# Fitting a nanobody to a phosphopantetheine attachment site

When oily side chains sit beside charges and hydroxyl groups, a binder has to cover the former without stranding the latter away from water. That was the problem posed by this target, a phosphopantetheine attachment site from Flavobacteriaceae, possibly one domain of a larger protein. The binder was a 119-residue nanobody. All structures and binding outcomes here were computed, not measured.

Target sequence: MKSEELSVKSHKLWSDVLSNEKINREEDFFDQGGTSLSLIELISKTKEHFSVSLKASDFEEGLSLEIYEGLILKSMNKEPQKVV

Starting nanobody: EVQLLESGGGLVQPGGSLRLSCAASGRPSKLFSMAWFRQAPGKERELVSEIIRGKSTHYADSVKGRFTISRDNSKNTLYLQMNSLKPEDTAVYYCNALDFDDDGVPLYWGQGTLVTVSS

Predicted complex (target, then binder):
Amino acid sequence: MKSEELSVKSHKLWSDVLSNEKINREEDFFDQGGTSLSLIELISKTKEHFSVSLKASDFEEGLSLEIYEGLILKSMNKEPQKVV
Amino acid sequence: EVQLLESGGGLVQPGGSLRLSCAASGRPSKLFSMAWFRQAPGKERELVSEIIRGKSTHYADSVKGRFTISRDNSKNTLYLQMNSLKPEDTAVYYCNALDFDDDGVPLYWGQGTLVTVSS
């Protein structure tokens, strides 16, 4: 998955989960209207859309959209993207 | 695996105060978050307040400035101090916890404690 594609999908997913079109990339999920219930939804949709199983422990230090995308990219390093 | 036991509900006059407690047992040191929800008659259950990662607190707008959530980590007990109570605060209050388990992140509920605010 390309980095640009990841950014678009991640923004859409966060917007849907938070019911908010304006996602600040550096603000914590919970400072932008997130709750434990919406976190459960985020984890579920992350598995559905990216095949990544996030853990609650991944969020102990914070969860911004930037951090989230970093976690997804880390999972993708096992399958390097080819230049087409 | 995690059991939640609420206490402290009761009947109180408008303007009064109550303190709710929720004792967590099982493996409470791994809880990612703890929260209070409430359900008034004829309404859906709503989030009242939440502690995330043992430190970050959040409140519903309707209770902000009147309610204070806190957690005693040594006793794994969640508290809700409710001041300046209004008839609109009448509801069954539920303790809720989110575990550190990863897939299908388990969400635990207590049985609830009734708070009635009436003259």

Numbering runs sequentially along each chain rather than following an antibody scheme. A script chose the swaps, all in the binder, and each trial was compared with the baseline, the best design up to that point.

## The hydrophobic face and its rim

Trial 1 swapped F to H at position 32, R to N at position 53 and L to F at position 107, and was strongly disfavored by the calculation. Binder F32 had rested on target F30, L39, A56 and F59, R53 had formed a salt bridge with target D28, and L107 had covered target L37 and I40. No reliable pose emerged, leaving the cause unclear.

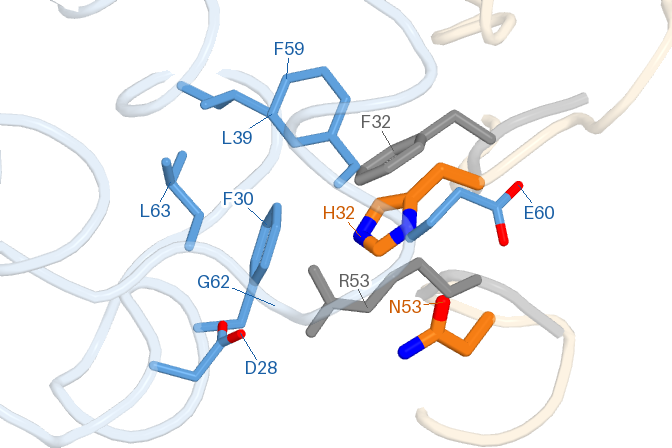
F to H at position 32 and R to N at position 53, near target D28, F30, L39 and F59, with old side chains gray, new ones orange and target residues blue. Dashes in these pictures mark polar contacts in a single prediction; the discussion ignores those that don't recur across predictions.

Trial 2, R to L at position 53 with V to Y at position 105, was expected to enhance affinity and became the baseline. Binder L53 gave up the salt bridge and only grazed target F59, while Y105 reached target I40 as well as I43. The pose shifted, bringing binder I52 onto target T35, and binder F100 onto target L39 and I43 but off S57 and E60. Broader hydrophobic coverage may have outweighed the lost charge pair.

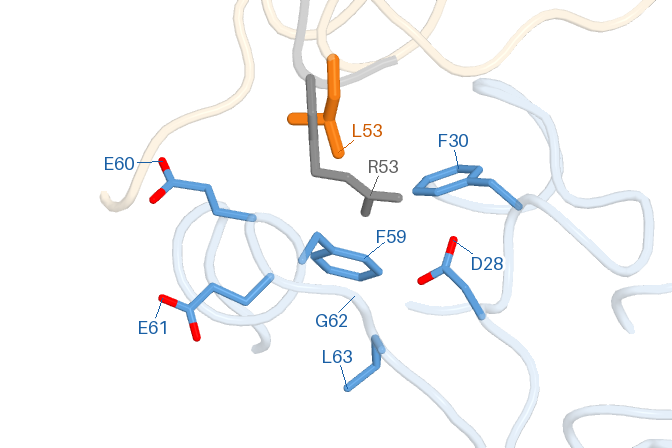
R to L at position 53, near target D28, F30, F59 and E60.

In trial 3, S to E at position 33 and D to S at position 101 were predicted to be very harmful. The original side chains had only brushed target S36 and A56, respectively. The variant could not be placed with confidence, and those faint contacts did not explain the loss.

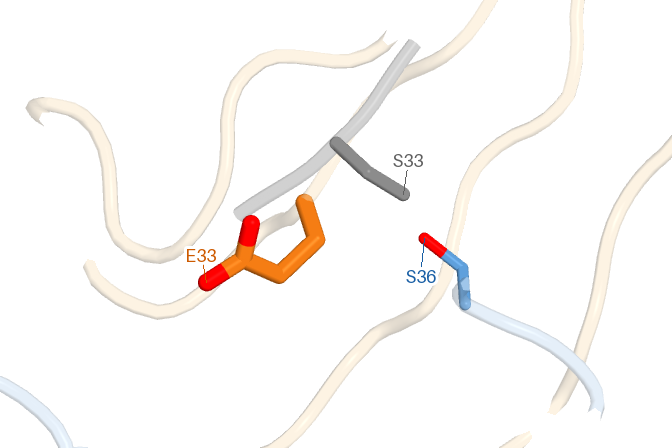
S to E at position 33, beside target S36.

## Around target F30 and L39

Trial 4 combined I to F at position 52 with L to Y at position 98, and was expected to reduce affinity. Binder F52 kept target F30 but lost T35, while Y98 settled against target S36 and I40. Despite some gains nearby, binder F32 left target F30 and F59, and binder F37 left target L37. The larger rings may have pushed existing contacts apart.

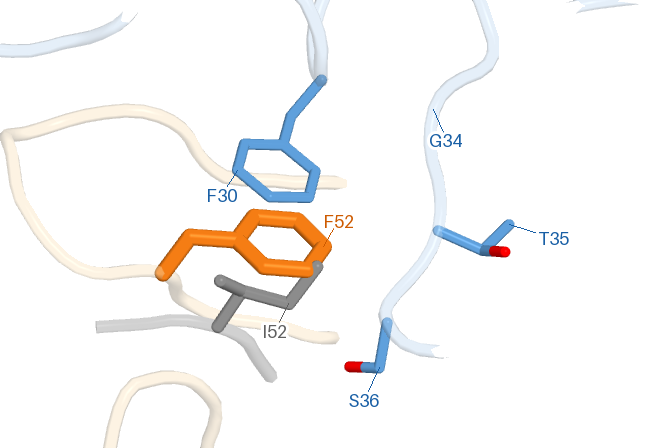
I to F at position 52, near target F30, T35 and S36.

The swaps in trial 5, F to Y at position 32 and S to M at position 56, were heavily disfavored by the calculation. Binder S56 had lain lightly against target F30 and D31. Tyrosine may have brought an unwelcome hydroxyl to the oily patch under binder F32, but without a dependable pose that remained a guess.

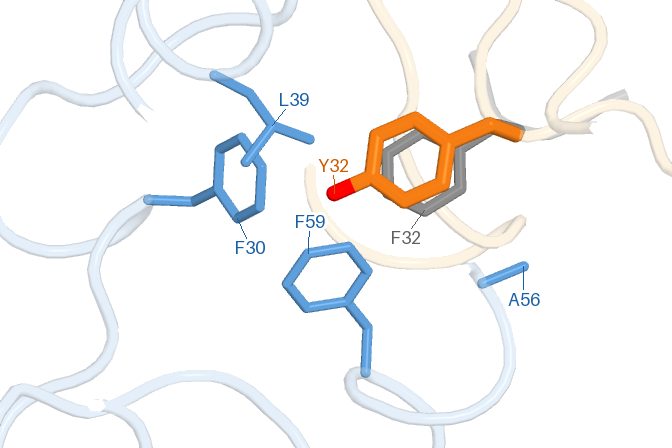
F to Y at position 32, near target F30, L39, A56 and F59.

Trial 6 tried I to N at position 52 and F to L at position 100, a pair predicted to be harmful. Binder I52 had covered target F30 and T35, and F100 had spanned target L39, I43, K55, A56 and F59. With no trustworthy pose, the effects of the two swaps could not be separated.

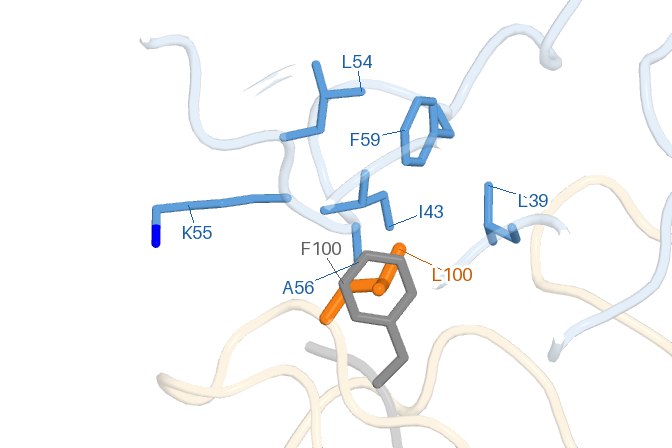
F to L at position 100, near target L39, I43, A56 and F59.

Trial 7 made three swaps, F to V at position 32, D to E at position 102 and Y to F at position 105, and was expected to reduce affinity sharply. Binder D102 had leaned on target K55, and Y105 on target I40 and I43. The pose was again uncertain. Valine was the least conservative change and may have been too short to replace the ring.

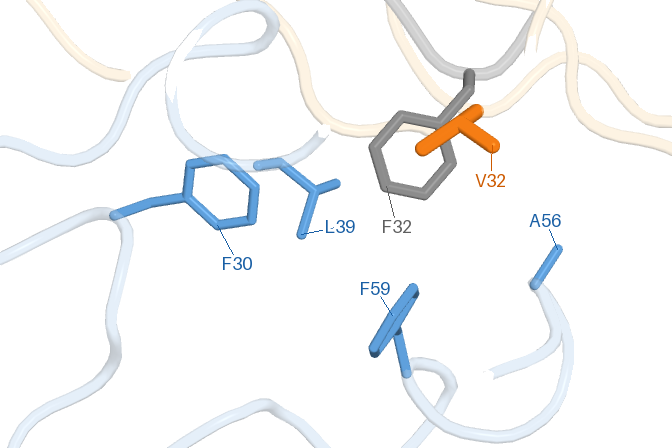
F to V at position 32, near target F30, L39 and F59.

In trial 8, F to W at position 32, K to H at position 55 and F to I at position 100 were disfavored by the calculation. Binder W32 held its predecessor's contacts and added target A56. Binder H55 hydrogen-bonded to target D28 and met F30, where the lysine had only skimmed E60. However, binder I100 retained just target A56, and I52 lost target T35, losses that may have outweighed the gains.

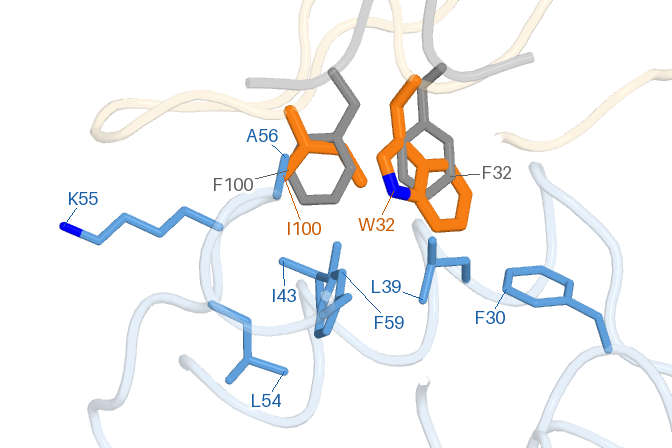
F to I at position 100 and F to W at position 32, near target F30, L39, A56 and F59.

## The acidic edge and the CDR3 surface

Trial 9 swapped S to A at position 33, S to R at position 56 and D to T at position 101. The set was predicted to be helpful and was carried forward as the baseline. Where serine had made only glancing contact, binder R56 formed salt bridges with target D28 and D31 and lay against F30. Binder A33 and T101 stayed marginal, so the long, positive arginine was the likeliest contributor, though it was not tested alone.

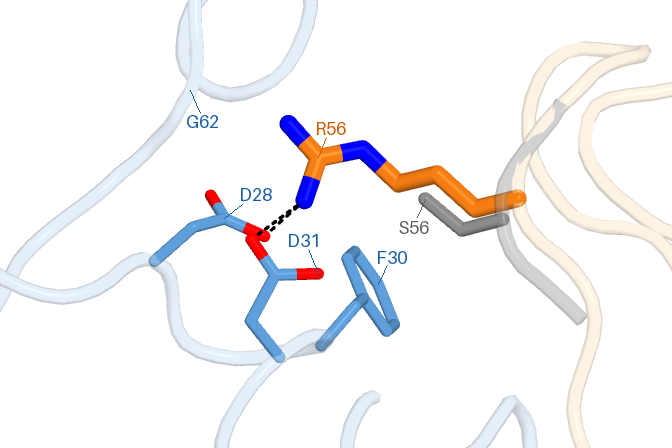
S to R at position 56, near target D28, F30 and D31.

For trial 10, I to Y at position 52 and F to W at position 100, the expected result was a large drop in affinity. Binder W100 kept the phenylalanine's contacts and added target L54, but Y52 lost target T35 and D102 came off target K55. The extra bulk may have disturbed the fit, though the contacts hardly explained so large a drop.

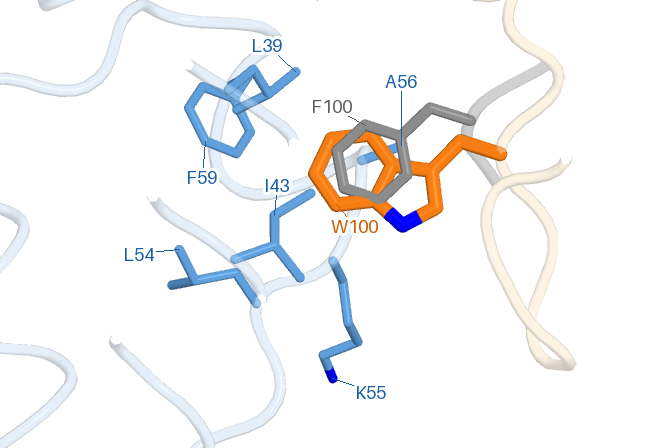
F to W at position 100, near target L39, I43, L54, K55 and F59.

Trial 11 brought R to K at position 56, T to S at position 101 and Y to W at position 105, and was predicted to be harmless but no improvement, so the baseline stood. Binder K56 kept both salt bridges while losing target F30, S101 still brushed target A56, and W105 covered target I40 and I43 as before. Charge at position 56 seemed to matter more than the exact side chain.

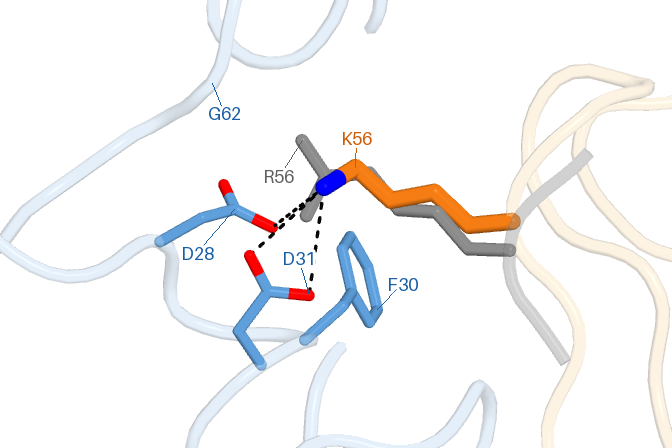
R to K at position 56, near target D28, F30 and D31.

Trial 12, N to Q at position 96 with L to A at position 98, was predicted to be highly harmful. Binder Q96 gained only faint contact with target S36 and L37, while A98 lost the leucine's light touch on target S36, L39 and I40. Elsewhere, binder F32, H58 and F100 lost target F59, T35 and L39, respectively. The leucine may have been supporting its neighbors.

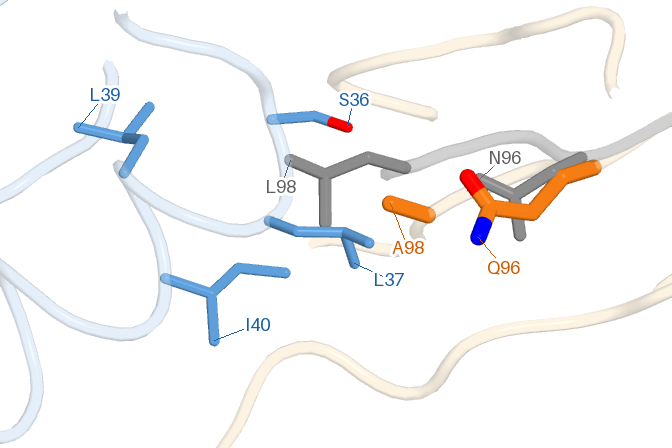
L to A at position 98 and N to Q at position 96, near target S36, L37, L39 and I40.

In trial 13, D to N at position 102 and L to E at position 107 were strongly disfavored by the calculation. Binder D102 had touched target K55 and hydrogen-bonded to the backbone of A56 and S57, and L107 had rested on target I40. Neither replacement held a lasting contact, and binder H58 lost target T35. Removing a negative charge beside lysine and adding one beside isoleucine could both have hurt.

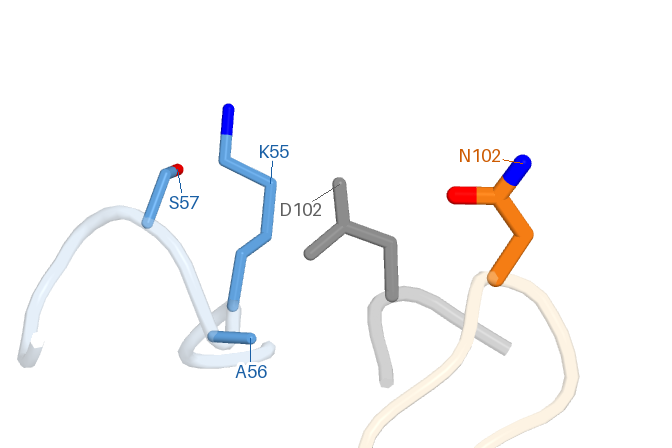
D to N at position 102, near target K55, A56 and S57.

## Target T35, S36 and the adjoining helices

Trial 14 paired E to L at position 50 with T to I at position 101, and was expected to reduce affinity. Binder E50 had hydrogen-bonded to both the side chain and backbone of target S36. Leucine could do neither and met target F30 instead, while binder I101 lost touch with the target. Binder I52 and H58 also left target T35. New hydrogen bonds from binder H58 and N96 apparently did not compensate.

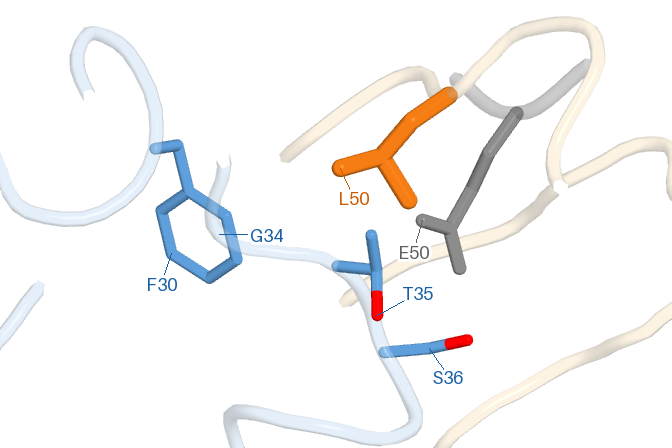
E to L at position 50, near target F30, T35 and S36.

Trial 15 combined I to N at position 52, R to S at position 56 and F to L at position 100, and was predicted to be very harmful. Binder N52 lost target T35, S56 lost both salt bridges, and L100 kept only target A56 and F59. Binder F32 also slipped off target F59. Uncovering the acidic edge plausibly contributed.

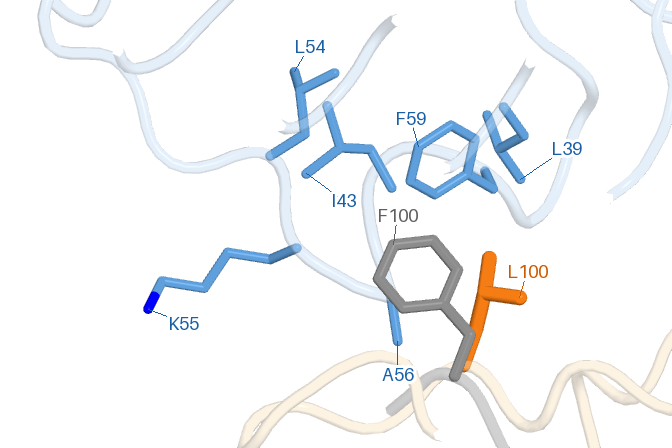
F to L at position 100, near target L39, I43, A56 and F59.

The swaps of trial 16, I to Q at position 52, H to S at position 58 and L to S at position 98, were expected to reduce affinity greatly. Binder I52 and H58 had both covered target T35, and L98 had brushed target S36, L39 and I40. No credible pose resulted, perhaps because too much nonpolar surface was removed at once.

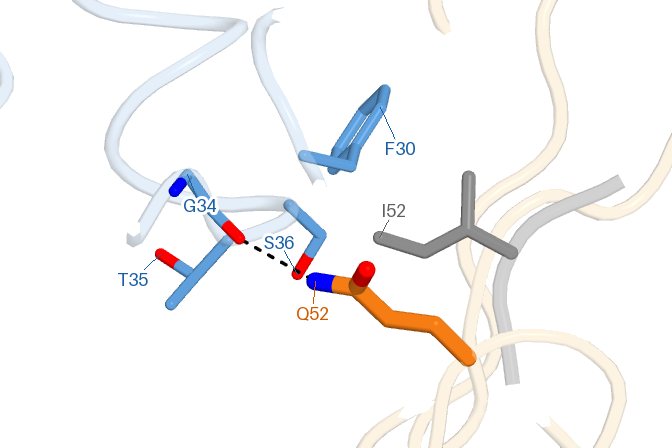
I to Q at position 52, near target F30, T35 and S36.

Trial 17, F to L at position 100 with P to T at position 106, was favored by the calculation and became the baseline. Binder L100 held target L39, A56 and F59 but released I43 and K55. Binder L98 settled onto target I40 and the backbone of D103 hydrogen-bonded to target K47, while D102 lost target K55 and Y105 lost target I43. Position 106 had no stable contact before or after, so replacing proline may have let the loop adjust. Leucine's poor showing in trials 6 and 15 may therefore have reflected the accompanying swaps.

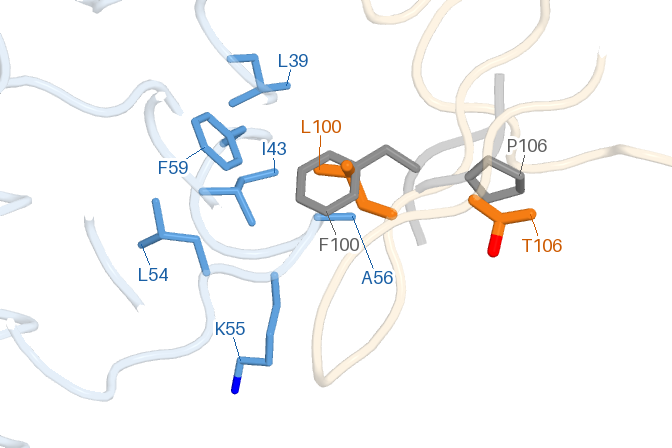
F to L at position 100 and P to T at position 106, with target L39, I43, A56 and F59.

## What this target wanted from a binder

The best design carried the swaps of trials 2, 9 and 17. It was very strongly favored over the start by the calculation, with moderate confidence in its predicted interface.

Final nanobody: EVQLLESGGGLVQPGGSLRLSCAASGRPSKLFAMAWFRQAPGKERELVSEIILGKRTHYADSVKGRFTISRDNSKNTLYLQMNSLKPEDTAVYYCNALDLTDDGYTLYWGQGTLVTVSS

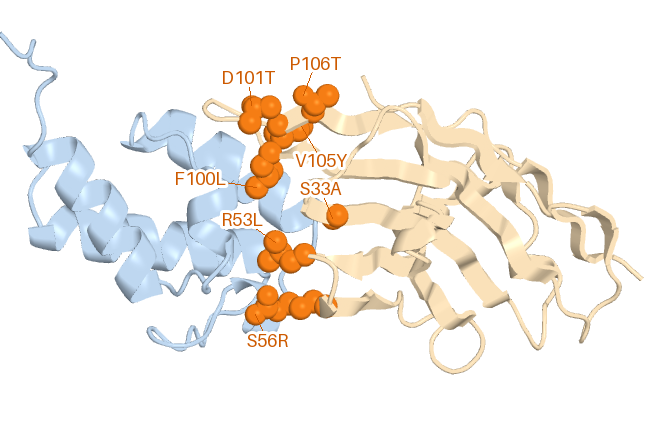
The final complex, with the target pale blue, the binder pale orange and side chains that differ from the start as orange spheres.

The predictions favored a hydrophobic center, with binder F32 on target F30, L39 and F59, I52 on target F30 and T35, and L100 on target L39, A56 and F59. Binder L98, Y105 and L107 covered target I40, with tryptophan apparently tolerated at 105. Binder F37, L47 and H58 completed the cover over target T35 and L37.

Among polar contacts, the predictions favored binder E50 hydrogen-bonding to target S36, and arginine or lysine at binder position 56 facing target D28 and D31.

They disfavored every design that replaced binder F32, I52 or L98, whether with larger, smaller or more polar side chains, and those that removed the charge at 50, 56 or 102 or added one at 33 or 107. Because swaps always came in groups, these were patterns to avoid rather than verdicts on single residues.